# Designing a minibinder for endoribonuclease YbeY

The target is endoribonuclease YbeY from Syntrophomonas wolfei subsp. wolfei.

Target sequence: METMIINQQNKINYTKEMQQVILNVANAVAKMVKLSPNTELSVMIVDNSYIKELNLIYRGENNPTDVLSFAMNELSEEEMDLDLPGEVNVLGDIVVSLEKAVSQSEEYGHSAERELGYLIAHGMLHLLGYDHENEEERNLMRNLEERIMHKVKLER

Starting binder: QMNEKEYNKIRKELYKLVVEKFENGGETEEEVIESLEDYLKEKGVSPPFIPPFIFFVKTVLRRLAARKQ

This is the structural model for those sequences.
């Protein structure tokens, strides 16, 4: 799969290591759920102020969140099948706050890179239609997320 | 307000406009980006959502440019 990343914040130093974590996690998710090789993902890295504005407009919640996901094919599968160049499968967009990732990593006692990877895995599972509205769904998502993070750690 | 249906409706509209301007109209990638940024502003898209939509426009342009080589 191809993952396109843009950094739109200057609060936290966005490193090559962080970029590599995002790419490794995206590829691990793709492999685990057997996404087609021509799947595309976009990732926008932002700060708390920016994601708070998006969250207010999109969900009506006036607070920062760690990640927002915008699925591409939810309501327009038939229209989005209209000859996309190269027959590319666009999974959707992830917007992640690097500020929130860092503060959560400090709270949880692990690296910012690990937290960022977790947020990307979580966001991708949402784009794939996984949910956490009930206990069974939450347990399934957590299990998949743990397997992704284990895979990425084994390749350090 | 921006919800998932409106977000996808705008993305579909942008996709069509990119094709019209770039493939059929012969505009450069920069001309398409500037034109569609102005379009989003005139349409009243909330400013925080303009960068995600422009990033989408760039991804479509990249795919179309790859076909033309």

All structures and effects on binding described here come from computation, not experiment.

## Step 1

What happens when the binder takes K5W in helix 1 and F49G in helix 3?

The pair is predicted to impair binding, so the starting design remains the running best. Binder Phe49 nestles against target Leu54, Ile57, Tyr58 and Phe70, whereas glycine offers only a backbone hydrogen bond to Tyr58. Binder Trp5, replacing an unengaged lysine, merely grazes target Leu75. Uncovering the hydrophobic patch is the likely cost, though neither substitution is tested alone.

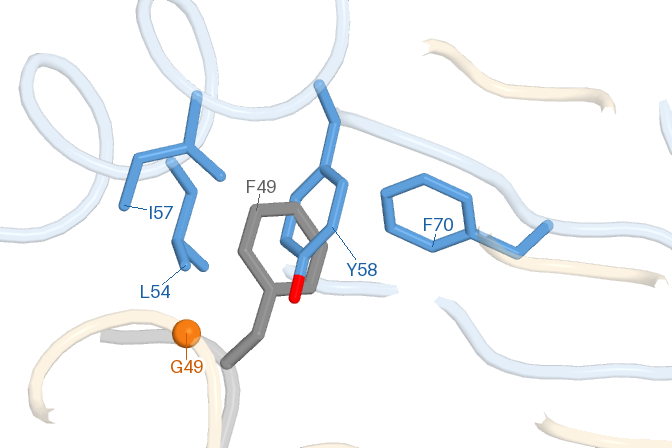
F49G, with the old side chain in gray, the new residue in orange, and target Leu54, Ile57, Tyr58 and Phe70 in blue. Dashes in these pictures mark polar contacts in a single prediction; some don't hold up in repeat predictions, and the text doesn't count them.

## Step 2

How do Y7L in helix 1 and R63M in helix 3 fare?

Predicted binding is about the same, and neither is kept. Binder residue 7 leaves target Phe70 and Asp93 for Tyr58 as the pose shifts. Binder residue 63 trades a salt bridge with target Glu40 for broader packing that includes Val88 and Val90. New nonpolar contact may offset the lost polar bonds.

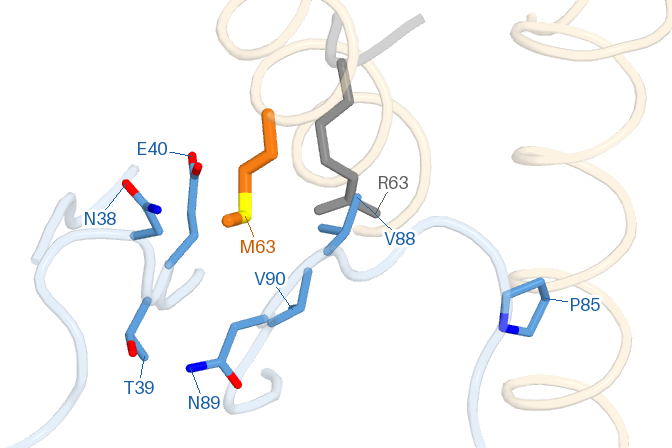
R63M beside target Thr39, Glu40, Val88, Asn89 and Val90.

## Step 3

What follows from Q1W at the N-terminus together with R63Y?

The design is predicted to bind worse and is dropped. Binder Gln1 only skims target Ile57, while binder Arg63 pairs with target Glu40, a charge interaction tyrosine cannot supply. The new complex cannot be modelled reliably, so the cause stays open.

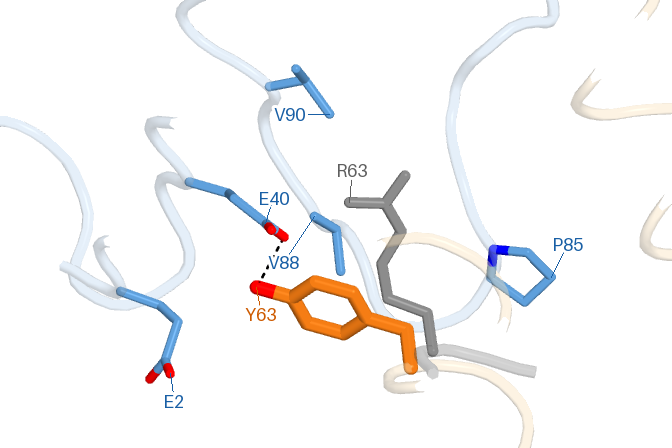
R63Y with target Glu40, Val88 and Val90.

## Step 4

What is the effect of R11L in helix 1 with T59E in helix 3?

They are expected to reduce affinity greatly, and both are discarded. Binder Arg11 forms a salt bridge with target Asp93 and a hydrogen bond to the Ala71 backbone, while binder Thr59 rests on target Met4. No dependable pose emerges for the variant. Removing Asp93's partner could hurt, as could bringing a carboxylate to a nonpolar contact.

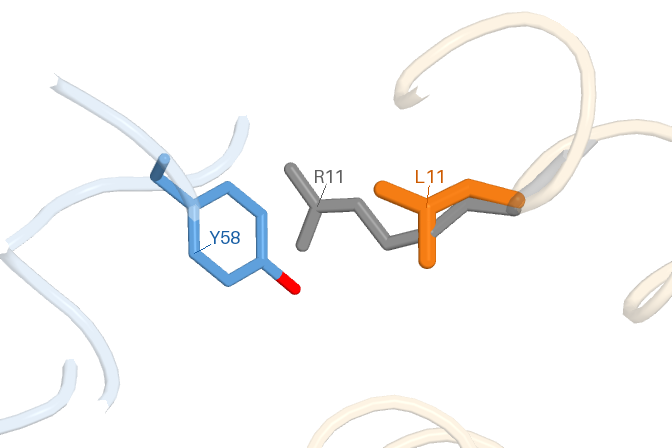
R11L, with the old binder laid onto the new pose and target Tyr58 drawn.

## Step 5

How does the design respond to P48A and F55M, both in helix 3?

It is slightly superior by the score and becomes the running best. Binder Ala48 keeps the backbone hydrogen bond to target Tyr50 and contact with Glu53, but lets go of Ile57. Binder Met55, like the phenylalanine, covers target Ile6, Ser42 and Met44, while exchanging Met4 for Val43 and Asp93. A flexible chain may fit these strands more easily, although the credit cannot be divided.

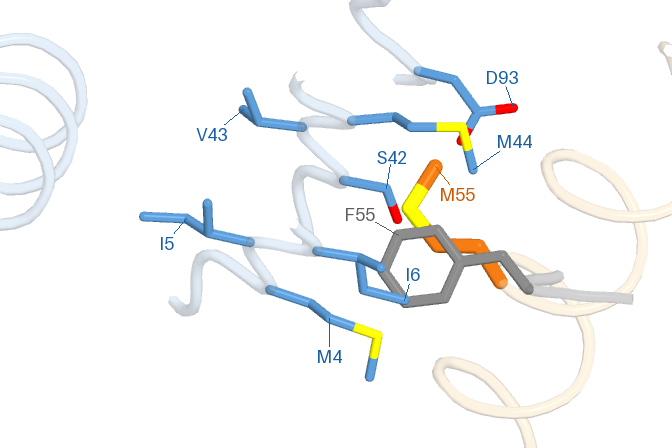
F55M among target Met4, Ile6, Ser42, Val43, Met44 and Asp93.

## Step 6

What does E4L, early in helix 1, do alone?

Expected affinity hardly moves, and the substitution is not kept. Binder Glu4 lies against target Tyr58 and close to the like-charged Glu74. Leucine removes that repulsion and reaches target Phe70, but losses elsewhere, including binder Met55's contact with target Met44, may cancel the benefit.

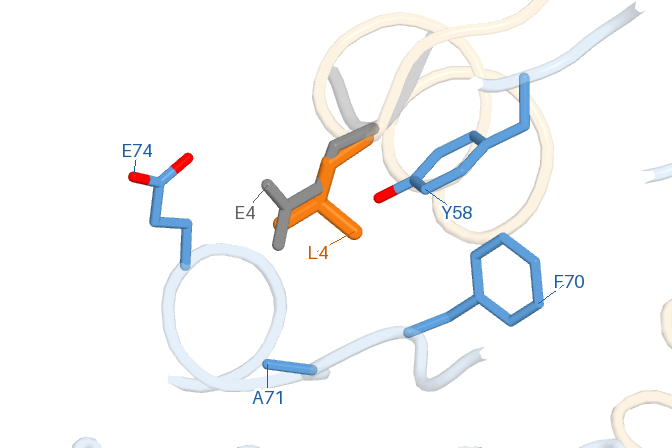
E4L near target Tyr58, Phe70, Ala71 and Glu74.

## Step 7

What comes of M2W in the N-terminal loop?

It is predicted to destabilize the complex, so methionine stays. Binder Met2 only brushes target Ile57 and Tyr58, and the tryptophan variant has no reliable placement. The bulky ring may be hard to accommodate, but such faint contacts explain little.

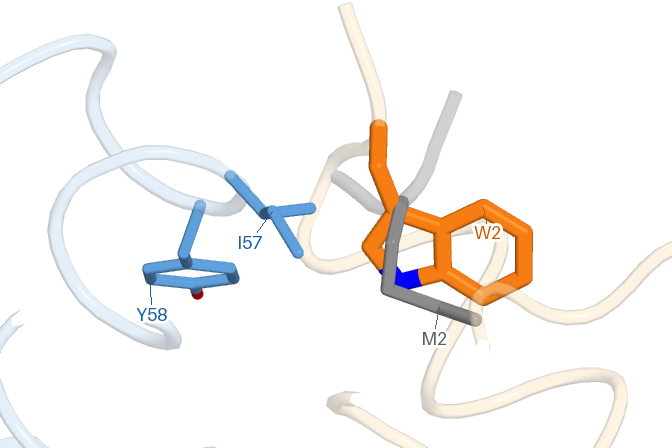
M2W with target Ile57 and Tyr58.

## Step 8

How do N3T in the N-terminal loop, R11K in helix 1 and P52L in helix 3 act together?

The trio is predicted to improve binding and is carried forward. Binder Pro52 touches only target Met44, whereas leucine also reaches Leu54, Phe70 and Val95. Binder Lys11 gives up arginine's hydrogen bonds to the target backbone but preserves the Asp93 salt bridge. Binder residue 3 stays peripheral. Fuller hydrophobic packing by Leu52 is a plausible, though unisolated, source of the gain.

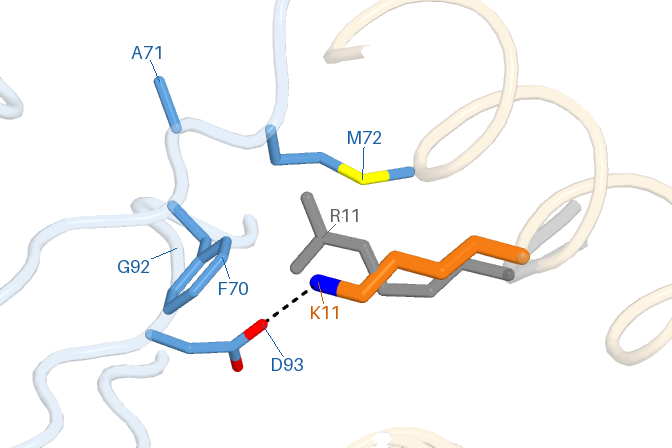
R11K beside target Phe70, Ala71, Met72 and Asp93.

## Step 9

What does A48I do by itself?

It is expected to enhance affinity and joins the running best. Binder Ile48 retains alanine's backbone hydrogen bond to target Tyr50 and contact with Glu53, and adds packing against Tyr50 and Leu54. The larger aliphatic side chain probably buries more of this target helix.

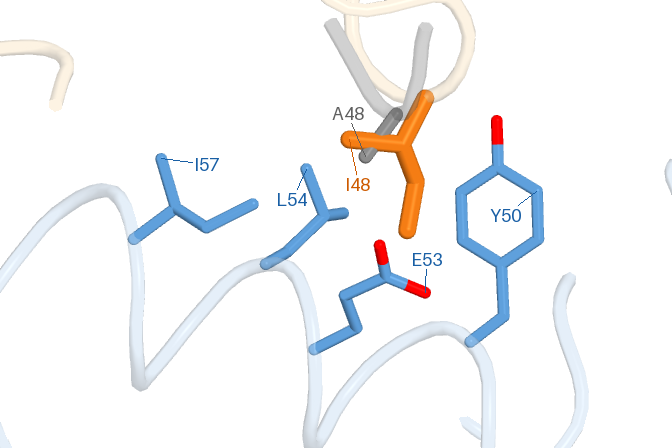
A48I against target Tyr50, Glu53, Leu54 and Ile57.

## Step 10

What results from S46P, in the loop before helix 3, with I48A and K58M in that helix?

Predicted binding is essentially level, so the running best stands. Binder Ala48 surrenders isoleucine's extra packing. Meanwhile, two glancing contacts firm up: binder Pro46 settles on target Ile57, and binder Met58 on target Met4 and Ile6. These gains may compensate for undoing the previous step.

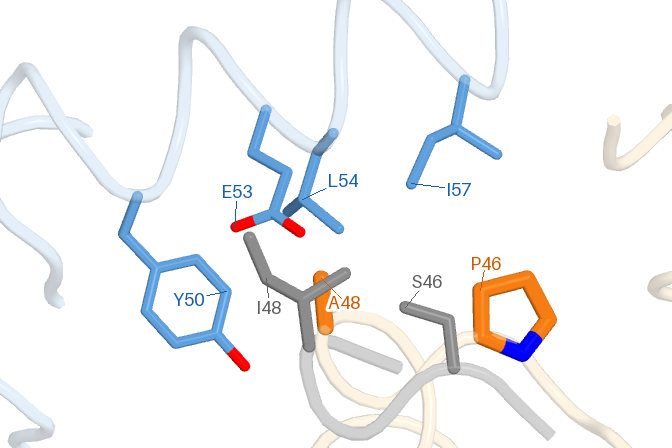
I48A and S46P with target Tyr50, Glu53, Leu54 and Ile57.

## Step 11

Where do M2I, K16L in helix 1 and R62H in helix 3 leave the design?

It is far inferior by the score and is set aside. Binder Arg62 forms salt bridges with target Glu2 and Glu40, which the shorter, mostly neutral histidine scarcely reaches. Binder Leu16 loses lysine's contact with target Leu82, while binder Ile2 keeps the backbone hydrogen bond to target Ile57 and adds contact with Tyr58. The lost charge pairing is the leading suspect, but is not tested separately.

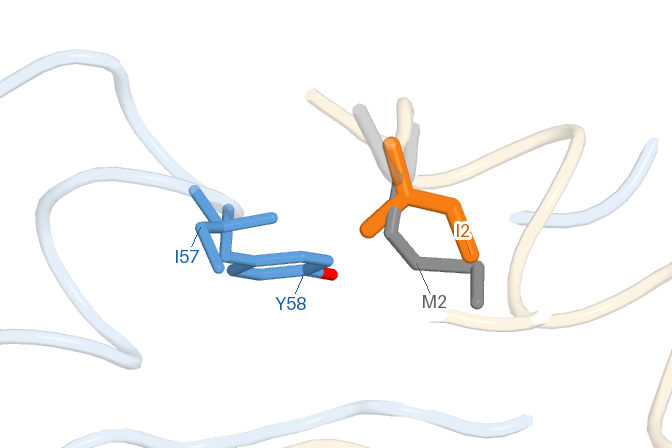
M2I next to target Ile57 and Tyr58.

## Step 12

What happens when Y7L is paired with I48L?

The design is predicted to bind slightly better, and both are adopted. Binder Leu7 still meets target Phe70 but cannot hydrogen bond to Asp93. Binder Leu48 has the same partners as isoleucine, and binder Met55 picks up target Ile5. The contacts do not clearly explain this small gain.

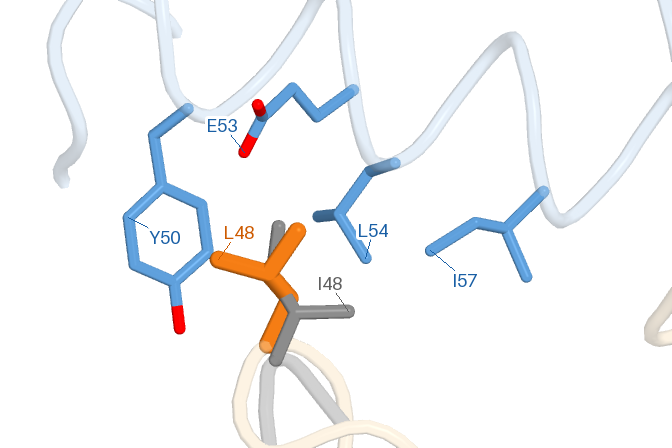
I48L alongside target Tyr50, Glu53, Leu54 and Ile57.

## Step 13

How does Q1R combined with E4L turn out?

The combination is expected to reduce affinity and is not retained. Binder Arg1 engages target residues Ile57 through Gly60, which glutamine only skims. Binder Leu4 gains target Phe70 and Glu74 but loses Tyr58 and a hydrogen bond to the Ala71 backbone. Since E4L alone is neutral in step 6, a positive charge beside target Arg59 may be responsible, though the binder has changed since then.

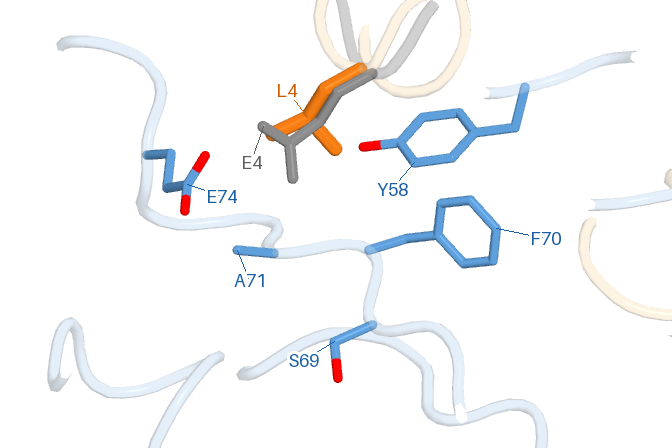
E4L among target Tyr58, Phe70, Ala71 and Glu74.

## Step 14

What is the joint effect of E4L, L7Y, L48A and K58M?

They are predicted to stabilize the complex slightly, and all four enter the running best. Binder Leu4 again loses the hydrogen bond to target Ala71, but this time holds Tyr58 while adding Phe70 and Glu74. Binder Tyr7 restores the hydrogen bond to target Asp93, and binder Met58 extends from target Met4 to Ile6. Together these apparently outweigh binder Ala48's lost packing with target Tyr50 and Leu54.

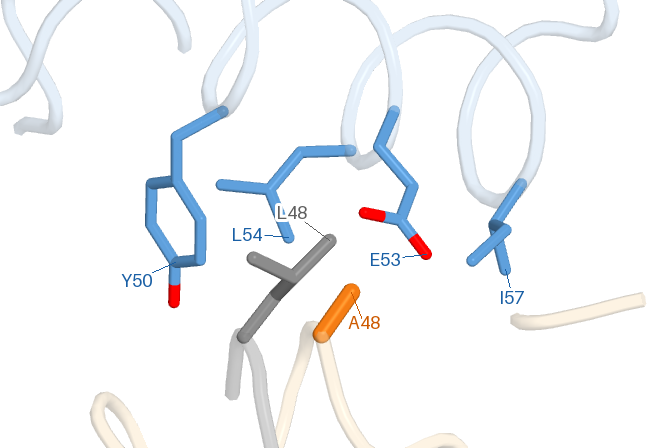
L48A facing target Tyr50, Glu53, Leu54 and Ile57.

## Step 15

What does M2W do in the company of K5H?

The pair is predicted to impair binding and is dropped. Binder Trp2 loses methionine's backbone hydrogen bond to target Ile57 and finds no lasting partner. Binder residue 5 moves from target Glu74 to Leu75. Given step 7, tryptophan is the likelier cause.

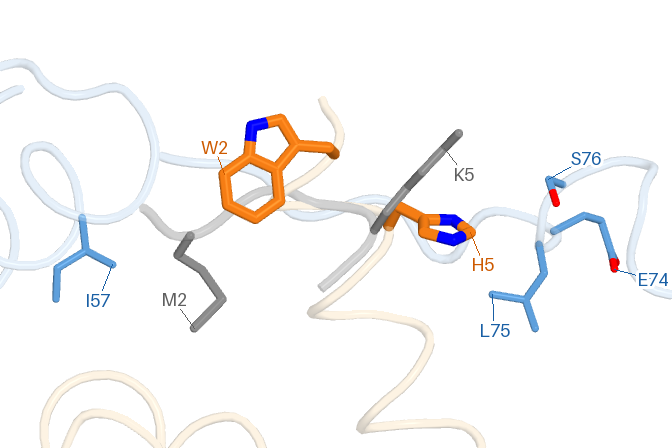
K5H and M2W with target Ile57, Glu74 and Leu75.

## Step 16

How does K12V in helix 1 compare with the running best?

The two are about equal by the score, so lysine stays. Binder Lys12 lies along target Glu79 and Leu82 and hydrogen bonds to the Glu79 backbone. Valine keeps only the packing with Glu79, suggesting that the other interactions add little or are readily compensated.

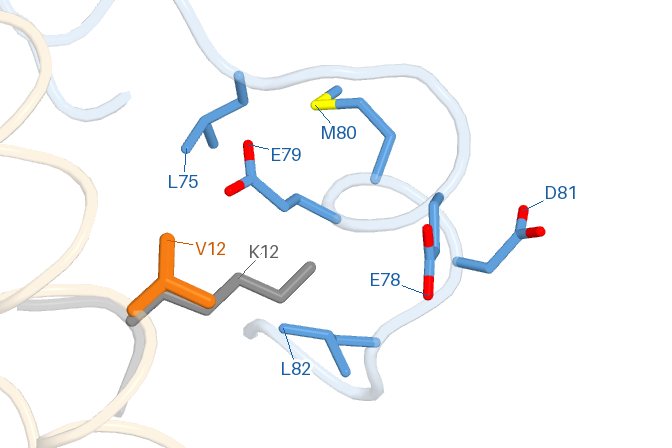
K12V near target Glu78, Glu79 and Leu82.

## Step 17

What do Y7S and K12N do together?

The variant is predicted to bind slightly worse, leaving the running best unchanged. Binder Ser7 loses tyrosine's hold on target Phe70 and Asp93. Binder Asn12 hydrogen bonds to the backbone of target Asp81 and Leu82 instead of Glu79. Because position 12 tolerates valine and position 7 tolerates leucine, lost nonpolar bulk at 7 is a reasonable explanation.

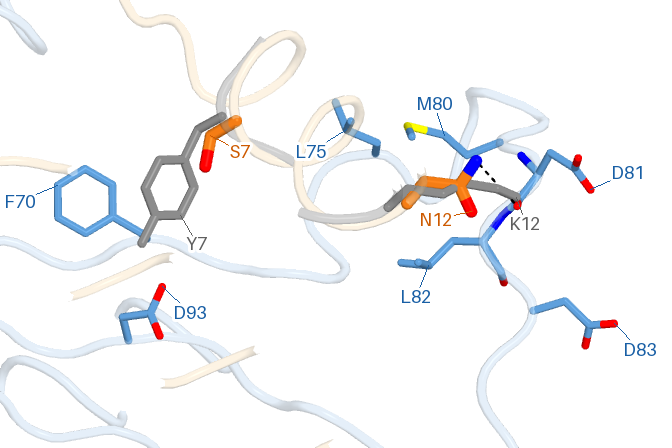
K12N and Y7S with target Phe70, Asp81, Leu82 and Asp93.

## The resulting design and what YbeY wants

The overall best comes from step 14 and is predicted to bind far better than the start. It carries N3T, E4L, R11K, P48A, P52L, F55M and K58M.

Final binder: QMTLKEYNKIKKELYKLVVEKFENGGETEEEVIESLEDYLKEKGVSPAFIPLFIMFVMTVLRRLAARKQ

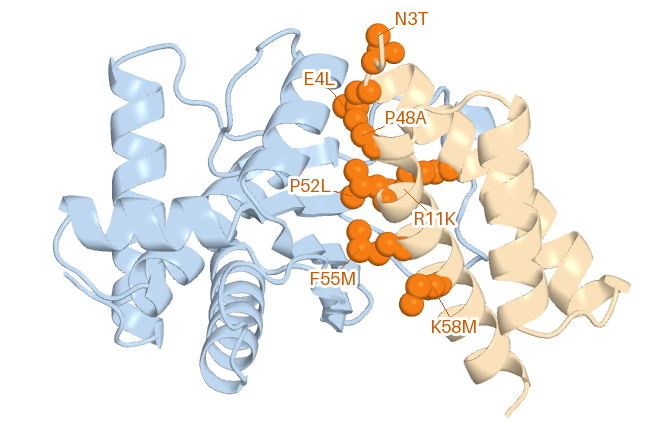
The whole final complex, with the target pale blue, the binder pale orange and the side chains that differ from the start as orange spheres.

The predictions favor a hydrophobic face on binder helix 3. Phe49 covers target Leu54, Ile57 and Phe70, while binder Leu52 spans target Met44, Leu54, Phe70 and Val95. Flexible methionines at binder positions 55 and 58 suit the target strands around Met4, Ile6 and Met44. Binder position 48 hydrogen bonds through its backbone to target Tyr50 with every residue tried. Although the best design has alanine there, isoleucine gives the only predicted gain traced to a single substitution.

On helix 1, the predictions favor tyrosine or leucine at 7 against target Phe70, and lysine or arginine at 11 opposite target Asp93. Binder positions 4 and 12 are more permissive. Arginines at 62 and 63 in helix 3 suit the acidic patch of target Glu2 and Glu40, although only Arg63 forms a salt bridge in the final model, and methionine appears tolerable at 63.

The clearest thing to avoid is tryptophan at binder position 2. Glycine at 49, serine at 7, leucine at 11, glutamate at 59, histidine at 62, tyrosine at 63 and arginine at 1 also look unfavorable, with less certainty because each appears only alongside other substitutions.